Biochemist: A phenylalanine sits at the start of a helix in this response regulator from Enhydrobacter sp., and a 93-residue minibinder lays its sheet across that helix.

The target is MASFNNPKAGQDPGRLDGLNILVAEDDFVIAEYVRTVIEWAGGSAIGPAAMVANARTLAMTEPLDGAVLDIQLRDGDAVPIMDLLDSRGVPFVVLTGHAHTVLPNRFHHAPYLAKPFEEAELIRRLAEALEYGRAPLPAWRHMTSRARGNC

The starting binder is MEEIRRLMFRRLAELFGLENTPVMVTHSYDGDRLTTTAVRARSGTRALAVERGGRIYLAAVANGQMTVVEQRPDESSEALFDRFLRAVAEAAQ

Structural biologist: None of these binders has been made or assayed, so the structures and binding effects are all predictions.

Biochemist: What does A38P do? Binder Ala38, in the second strand, rests against the target's Thr36.

Structural biologist: It is predicted to be very damaging, and the mutant cannot be placed reliably on the target. Proline lacks an amide hydrogen and restricts the backbone, so it probably disrupts the strand.

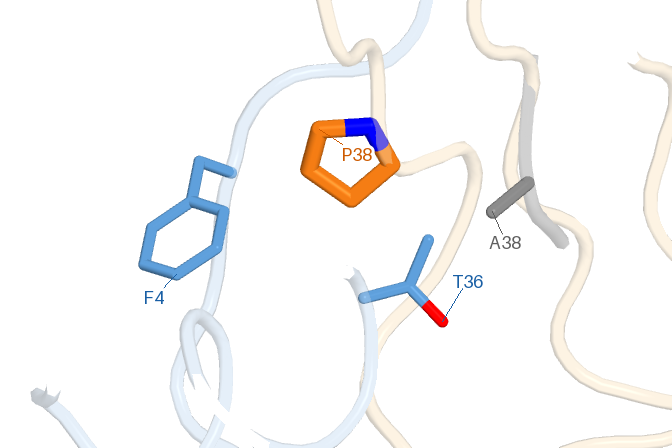
A38P, overlaid on the earlier pose near target Phe4 and Thr36, with the old side chain gray, the new one orange and target residues blue. Only one of the repeated predictions is pictured each time, with dashes for its possible hydrogen bonds; only those that persist from model to model count as bonds in the text.

Biochemist: And F9Y/H27N/S28T/T37I? Of these, only Ser28, in the first strand, holds the target, through a hydrogen bond to Arg35.

Structural biologist: Predicted binding is stronger, making this the best design so far. Thr28 keeps the bond and also leans on that arginine, perhaps thanks to its extra methyl. The others make no lasting contact, though any could contribute.

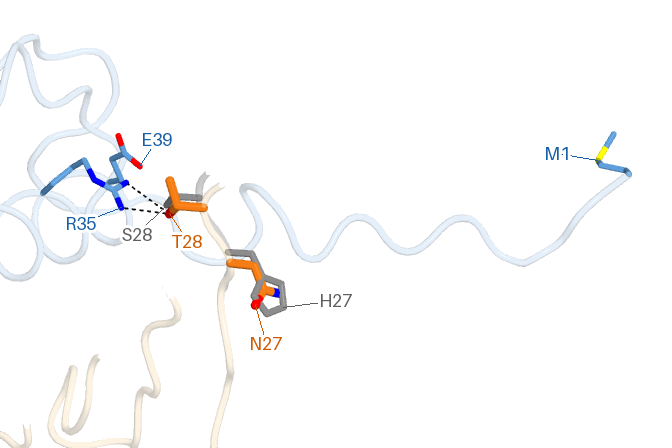
S28T and H27N with target Met1, Arg35 and Glu39.

Biochemist: On that background, T28V/V61M/A62G replaces the same threonine. In the fourth strand, Val61 meets the target's Tyr33 and Ala62 grazes its Glu118.

Structural biologist: The modelled interface improves, and all three mutations carry forward. Met61 stays on Tyr33, while Val28 and Gly62 lose touch with the target. The binder repositions: its Asn27 now engages the target's Glu32 and Arg35, and its Tyr29 hydrogen-bonds to the target's backbone at Glu25. That new seating may explain the gain.

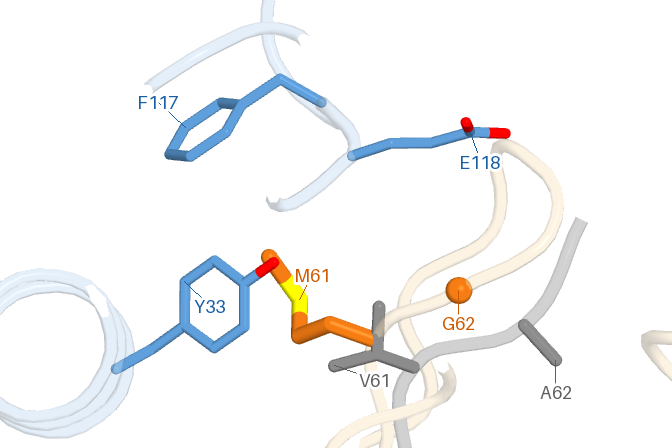
V61M and A62G with target Tyr33, Phe117 and Glu118.

Biochemist: What about L34D/T36Y/R40V/V68I? In the second strand, Leu34 covers the target's Phe28 and Glu32, Thr36 hydrogen-bonds to that glutamate, and Arg40 lies on the target's Trp40 and pairs with its Glu119. Val68 skims target Val29.

Structural biologist: This is expected to hurt badly, and no credible complex emerges. Plausible causes include placing aspartate beside a glutamate, crowding that spot with tyrosine and removing the salt bridge.

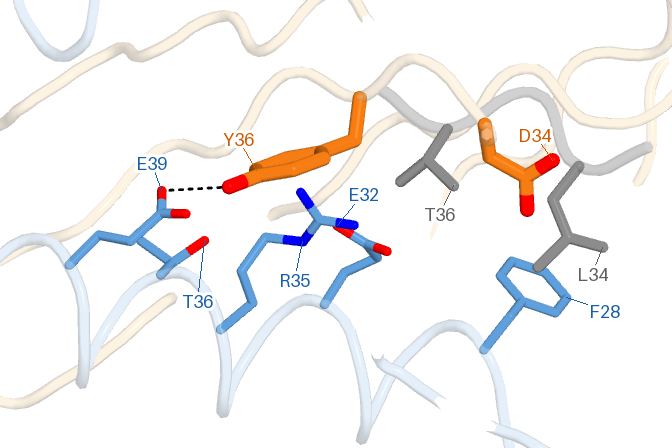
T36Y and L34D with target Phe28, Glu32, Arg35, Thr36 and Glu39.

Biochemist: E19I/N27S/L34F/L48K changes Asn27 and Leu34, whose partners we have met. It also replaces Glu19, which brushes target Trp40, and third-strand Leu48, which lies against target Glu32 and Tyr33.

Structural biologist: Predicted binding is far weaker, again without a dependable pose. Lysine may put a charge where hydrophobic packing is needed, though the other mutations could share the blame.

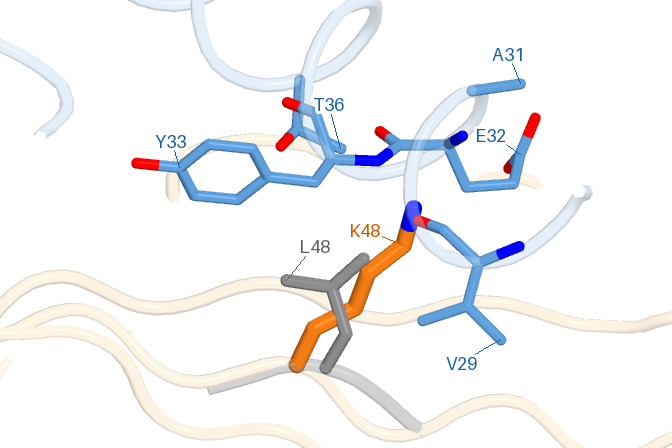
L48K, overlaid on the earlier pose, with target Val29, Glu32, Tyr33 and Thr36.

Biochemist: How does N27K/R40S/M66F/V68I fare? Besides Asn27, Arg40 and Val68, it alters fifth-strand Met66, which touches the target's Ile30.

Structural biologist: The modelled interface deteriorates sharply. Phe66 additionally reaches the target's Lys115, Pro116 and Phe117, and Ile68 settles on its Val29. But Lys27 finds no partner, Ser40 forms no salt bridge, and the binder moves, breaking its Tyr29's bonds to the target backbone. The extra packing apparently cannot compensate.

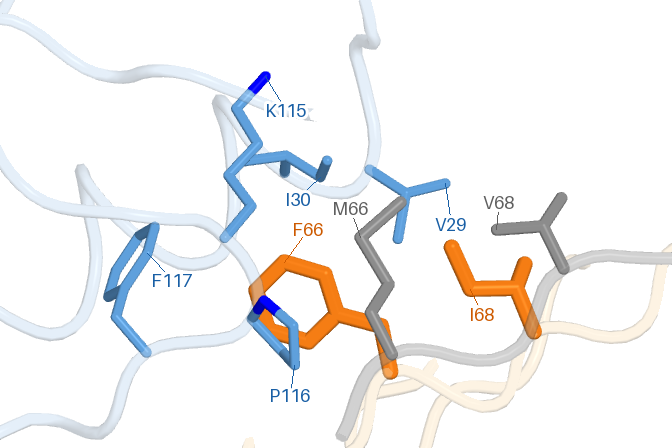
M66F and V68I with target Val29, Ile30, Lys115, Pro116 and Phe117.

Biochemist: Consider E19D/Y29L/A38G. Binder Tyr29 hydrogen-bonds to the backbone of target Glu25 and Asp26, and nestles among Phe28, Ala31, Pro48 and Ala50. Glu19 is peripheral, and Ala38 still meets target Thr36.

Structural biologist: The combination is predicted to be harmful. Leu29 keeps some packing but cannot make those hydrogen bonds, Gly38 loses its contact, and Asp19 only skirts the target's N-terminal tail. Either loss could matter.

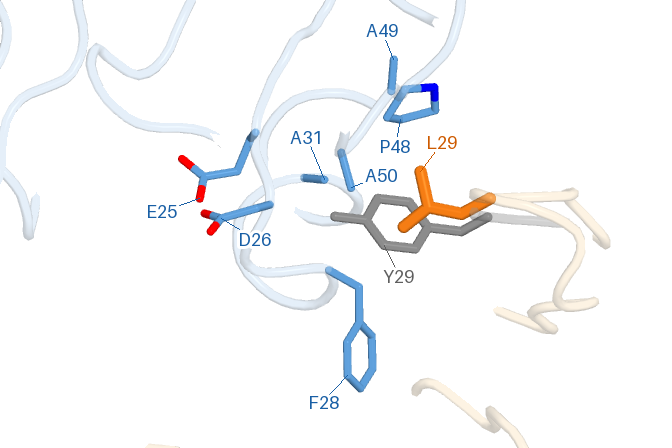
Y29L with target Glu25, Asp26, Phe28, Ala31, Pro48 and Ala50.

Biochemist: And N27R alone, replacing the asparagine that hydrogen-bonds to target Glu32 and rests on Arg35?

Structural biologist: Predicted binding is weaker. Arg27 holds nothing, and as the binder slides, its Tyr29 loses the backbone bonds. A long, positive side chain may fit poorly beside the target's arginine, where a compact, neutral amide sits comfortably.

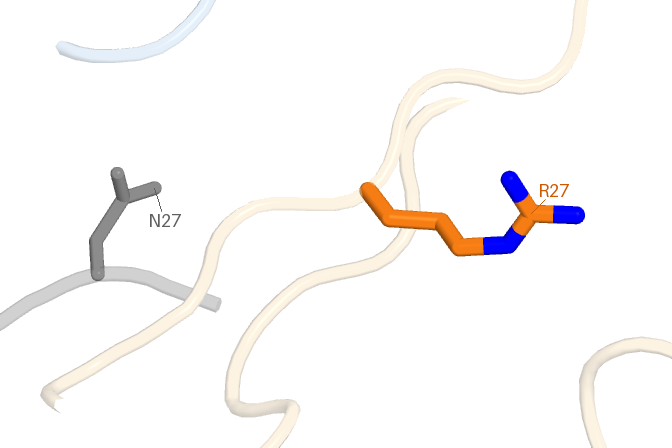
N27R, with the old binder overlaid on the new pose and no target residue near enough to draw.

Biochemist: What happens with V25L/D30F/L48F? First-strand Val25 grazes target Arg35. Asp30, in a loop, touches target Ala50 and forms a salt bridge with Arg74. Leu48 sits on target Glu32 and Tyr33.

Structural biologist: It is predicted to be highly damaging. The pose changes, with Leu25 against the target's Arg35, Phe30 against its Met51, and Phe48 against its Val29 and Tyr33. Losing the salt bridge and wedging a ring against the helix are both plausible costs.

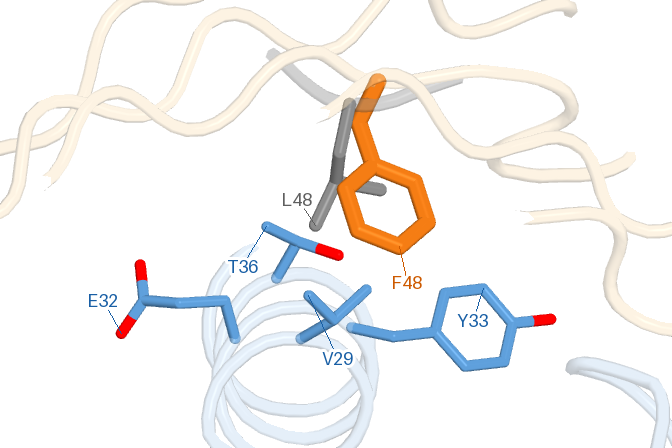
L48F with target Val29, Glu32, Tyr33 and Thr36.

Biochemist: V25T changes only that valine at the edge of target Arg35.

Structural biologist: It is predicted to be advantageous and becomes the best design so far. Thr25 hydrogen-bonds to the arginine, and binder Ala38 now reaches target Trp40. Threonine keeps valine's strand-friendly branched shape while adding a hydroxyl, which likely accounts for the gain.

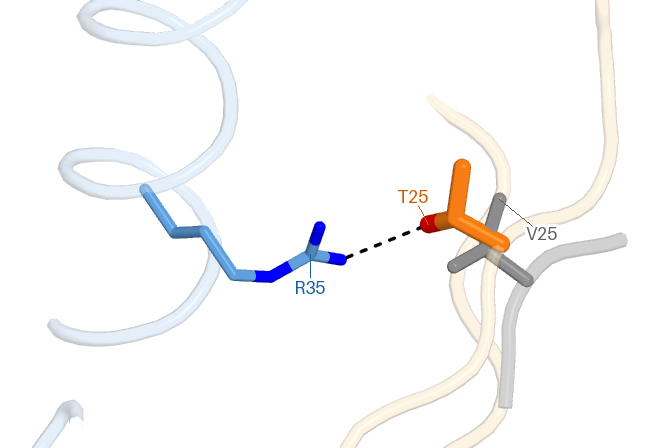
V25T with target Arg35.

Biochemist: Then what of V39M/L48F/R52T/M66W? Val39 brushes the target's Trp40, Leu48 lies on its Glu32 and Tyr33, Arg52 on its Phe28, and Met66 on its Val29 and Ile30.

Structural biologist: Predicted binding is much weaker. Trp66 spreads across the target's Ile30, Tyr33 and 115–117 loop, hydrogen-bonding to the backbone there. Thr52 keeps its partner, Met39 has none, and Phe48 again trades target Glu32 for Val29. Binder Asp30 loses its salt bridge, so the larger rings may be disturbing the fit elsewhere.

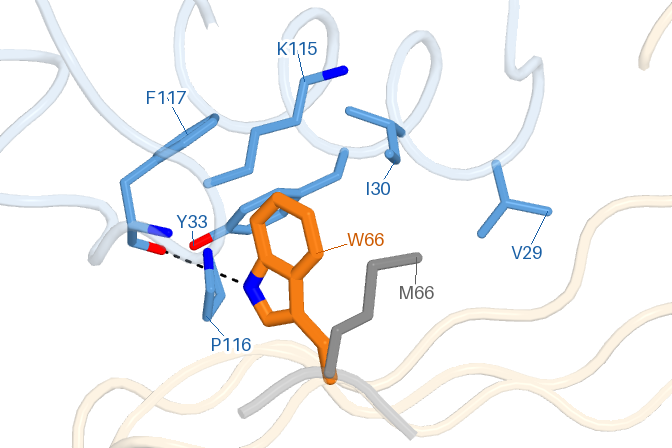
M66W with target Val29, Ile30, Tyr33, Lys115, Pro116 and Phe117.

Biochemist: How about N20L/D30E/Y57H? Asn20 skims the target's Trp40, Asp30 pairs with its Arg74, and fourth-strand Tyr57 touches its Phe28.

Structural biologist: These are predicted to be tolerated, without gain, so they are not kept. Glu30 preserves the salt bridge, His57 meets target Phe28 and Val29, and Leu20 makes no contact. Retaining the charge and a ring seems sufficient.

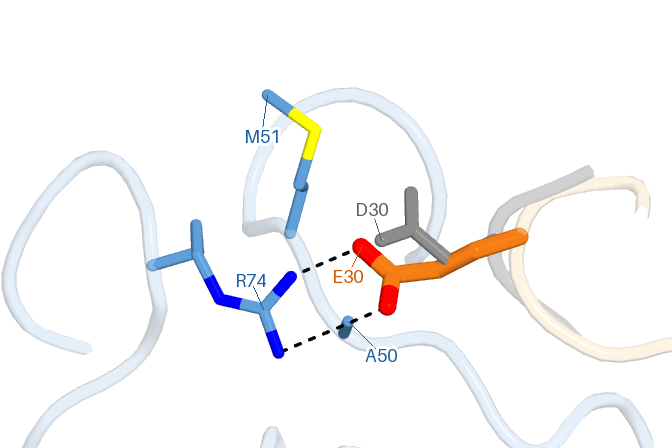
D30E with target Ala50, Met51 and Arg74.

Biochemist: Y29F/V39L/R52I/G64S removes the tyrosine hydroxyl near the target's backbone. Val39 and Arg52 sit as before, and loop residue Gly64 lightly touches target Pro116 and Glu118.

Structural biologist: This mutant is expected to hurt binding. Phe29 keeps the packing but loses the hydrogen bonds, a likely cause, though not isolated here. Ile52 stays on target Phe28, Leu39 is disengaged, and Ser64's backbone bonds to target Glu118.

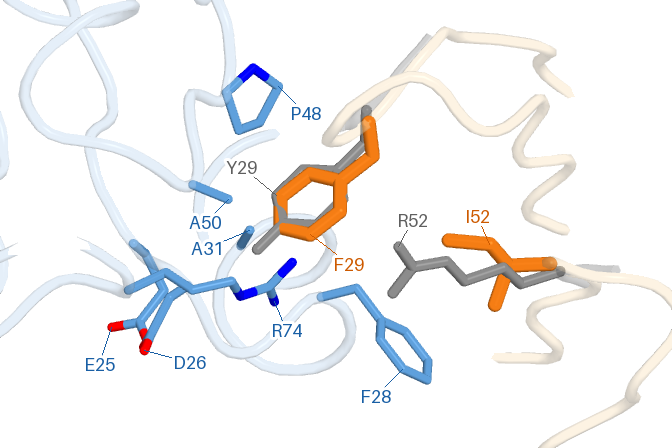
Y29F and R52I with target Glu25, Asp26, Phe28, Ala31, Pro48 and Ala50.

Biochemist: And E19Y/N27G/Y29L/R40Q? Glu19 is now clear of the target, while Asn27 bonds to its Glu32, Tyr29 to its backbone and Arg40 to its Glu119.

Structural biologist: The modelled interface deteriorates greatly. Tyr19 and Gly27 hold nothing, Leu29 only packs, and Gln40 hardly reaches its partners. Losing several polar anchors together probably explains it.

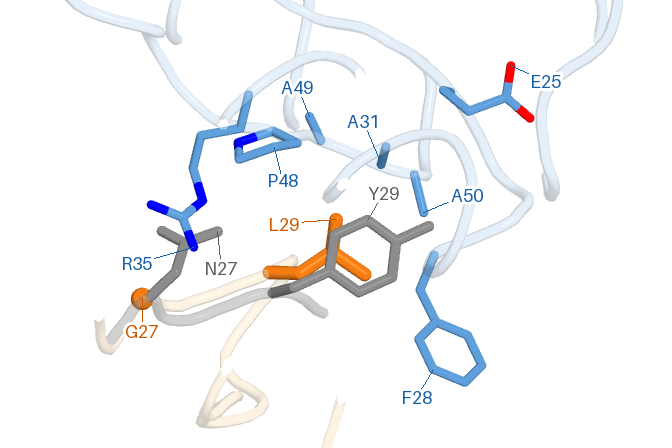
Y29L and N27G with target Glu25, Phe28, Ala31, Arg35 and Pro48.

Biochemist: What does E19R do by itself, reversing the charge of that unengaged loop residue?

Structural biologist: It is predicted to be harmless, but brings no benefit and is left behind. Arg19 is also unengaged. Binder Thr45 takes over from Arg46 at the target's Tyr33 and Glu119, apparently an even trade.

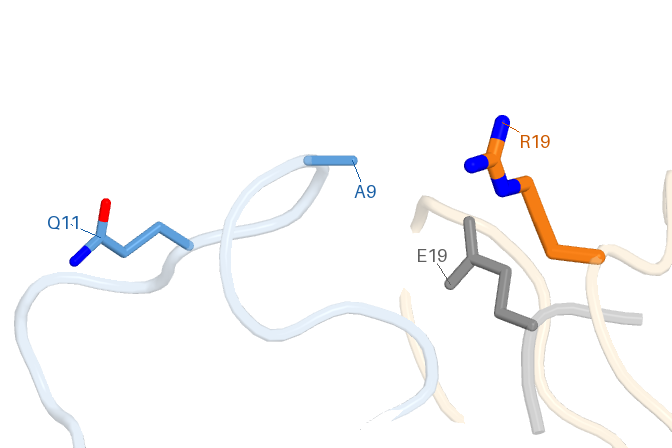
E19R with target Ala9 and Gln11.

Biochemist: In L34I/A59Q/M66N, Leu34 starts on the target's Phe28 and Glu32, Ala59 just reaches its Val29, and Met66 covers its Val29 and Ile30.

Structural biologist: Predicted binding is weaker. Gln59 gains a firmer contact with Val29, but Ile34 lets go of Phe28, and Asn66 only grazes target Ile30 and Pro116. Thinner hydrophobic cover on the helix is the likely cost.

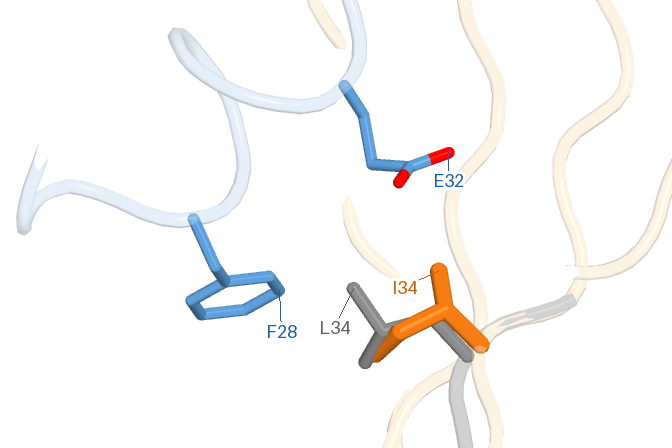
L34I with target Phe28 and Glu32.

Biochemist: Which design comes out best overall?

Structural biologist: The one carrying F9Y/V25T/H27N/S28V/T37I/V61M/A62G. Its predicted binding is far stronger than the starting binder's, and its interface is modelled with confidence.

Its sequence is MEEIRRLMYRRLAELFGLENTPVMTTNVYDGDRLTTIAVRARSGTRALAVERGGRIYLAAMGNGQMTVVEQRPDESSEALFDRFLRAVAEAAQ

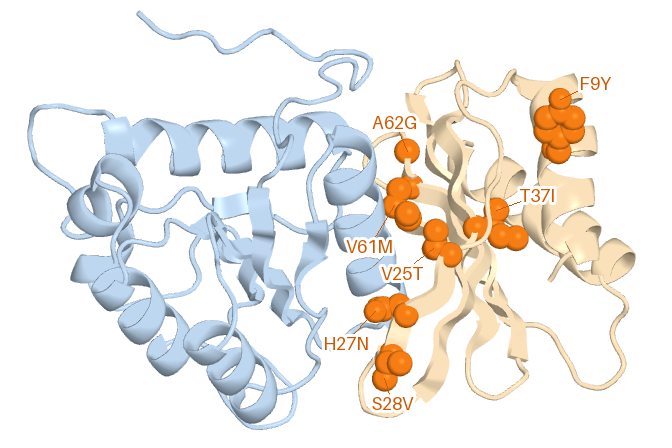
The final complex, with the target pale blue, the binder pale orange and side chains that differ from the start as orange spheres.

Biochemist: So what does this target want from a binder?

Structural biologist: The predictions favor moderately sized hydrophobic side chains along the target's helix: binder Leu34 and Val50 over Phe28 and Glu32, Leu48 and Met61 on Tyr33, and Met66 and Val68 by Val29. Around these they favor precise polar partners. Binder Thr25 bonds to target Arg35, and binder Asn27 and Thr36 to target Glu32. Binder Tyr29 needs its ring for packing and probably its hydroxyl for the target's backbone. An acid at binder position 30 meets target Arg74, while binder Arg40 and Arg46 engage target Trp40 and Glu119.

They disfavor proline at binder position 38 and arginine at 27. Less certainly, because other mutations came along, they also disfavor large rings at 48 or 66, charges at 34 or 48, and giving up either the Tyr29 hydroxyl or the Arg40 salt bridge.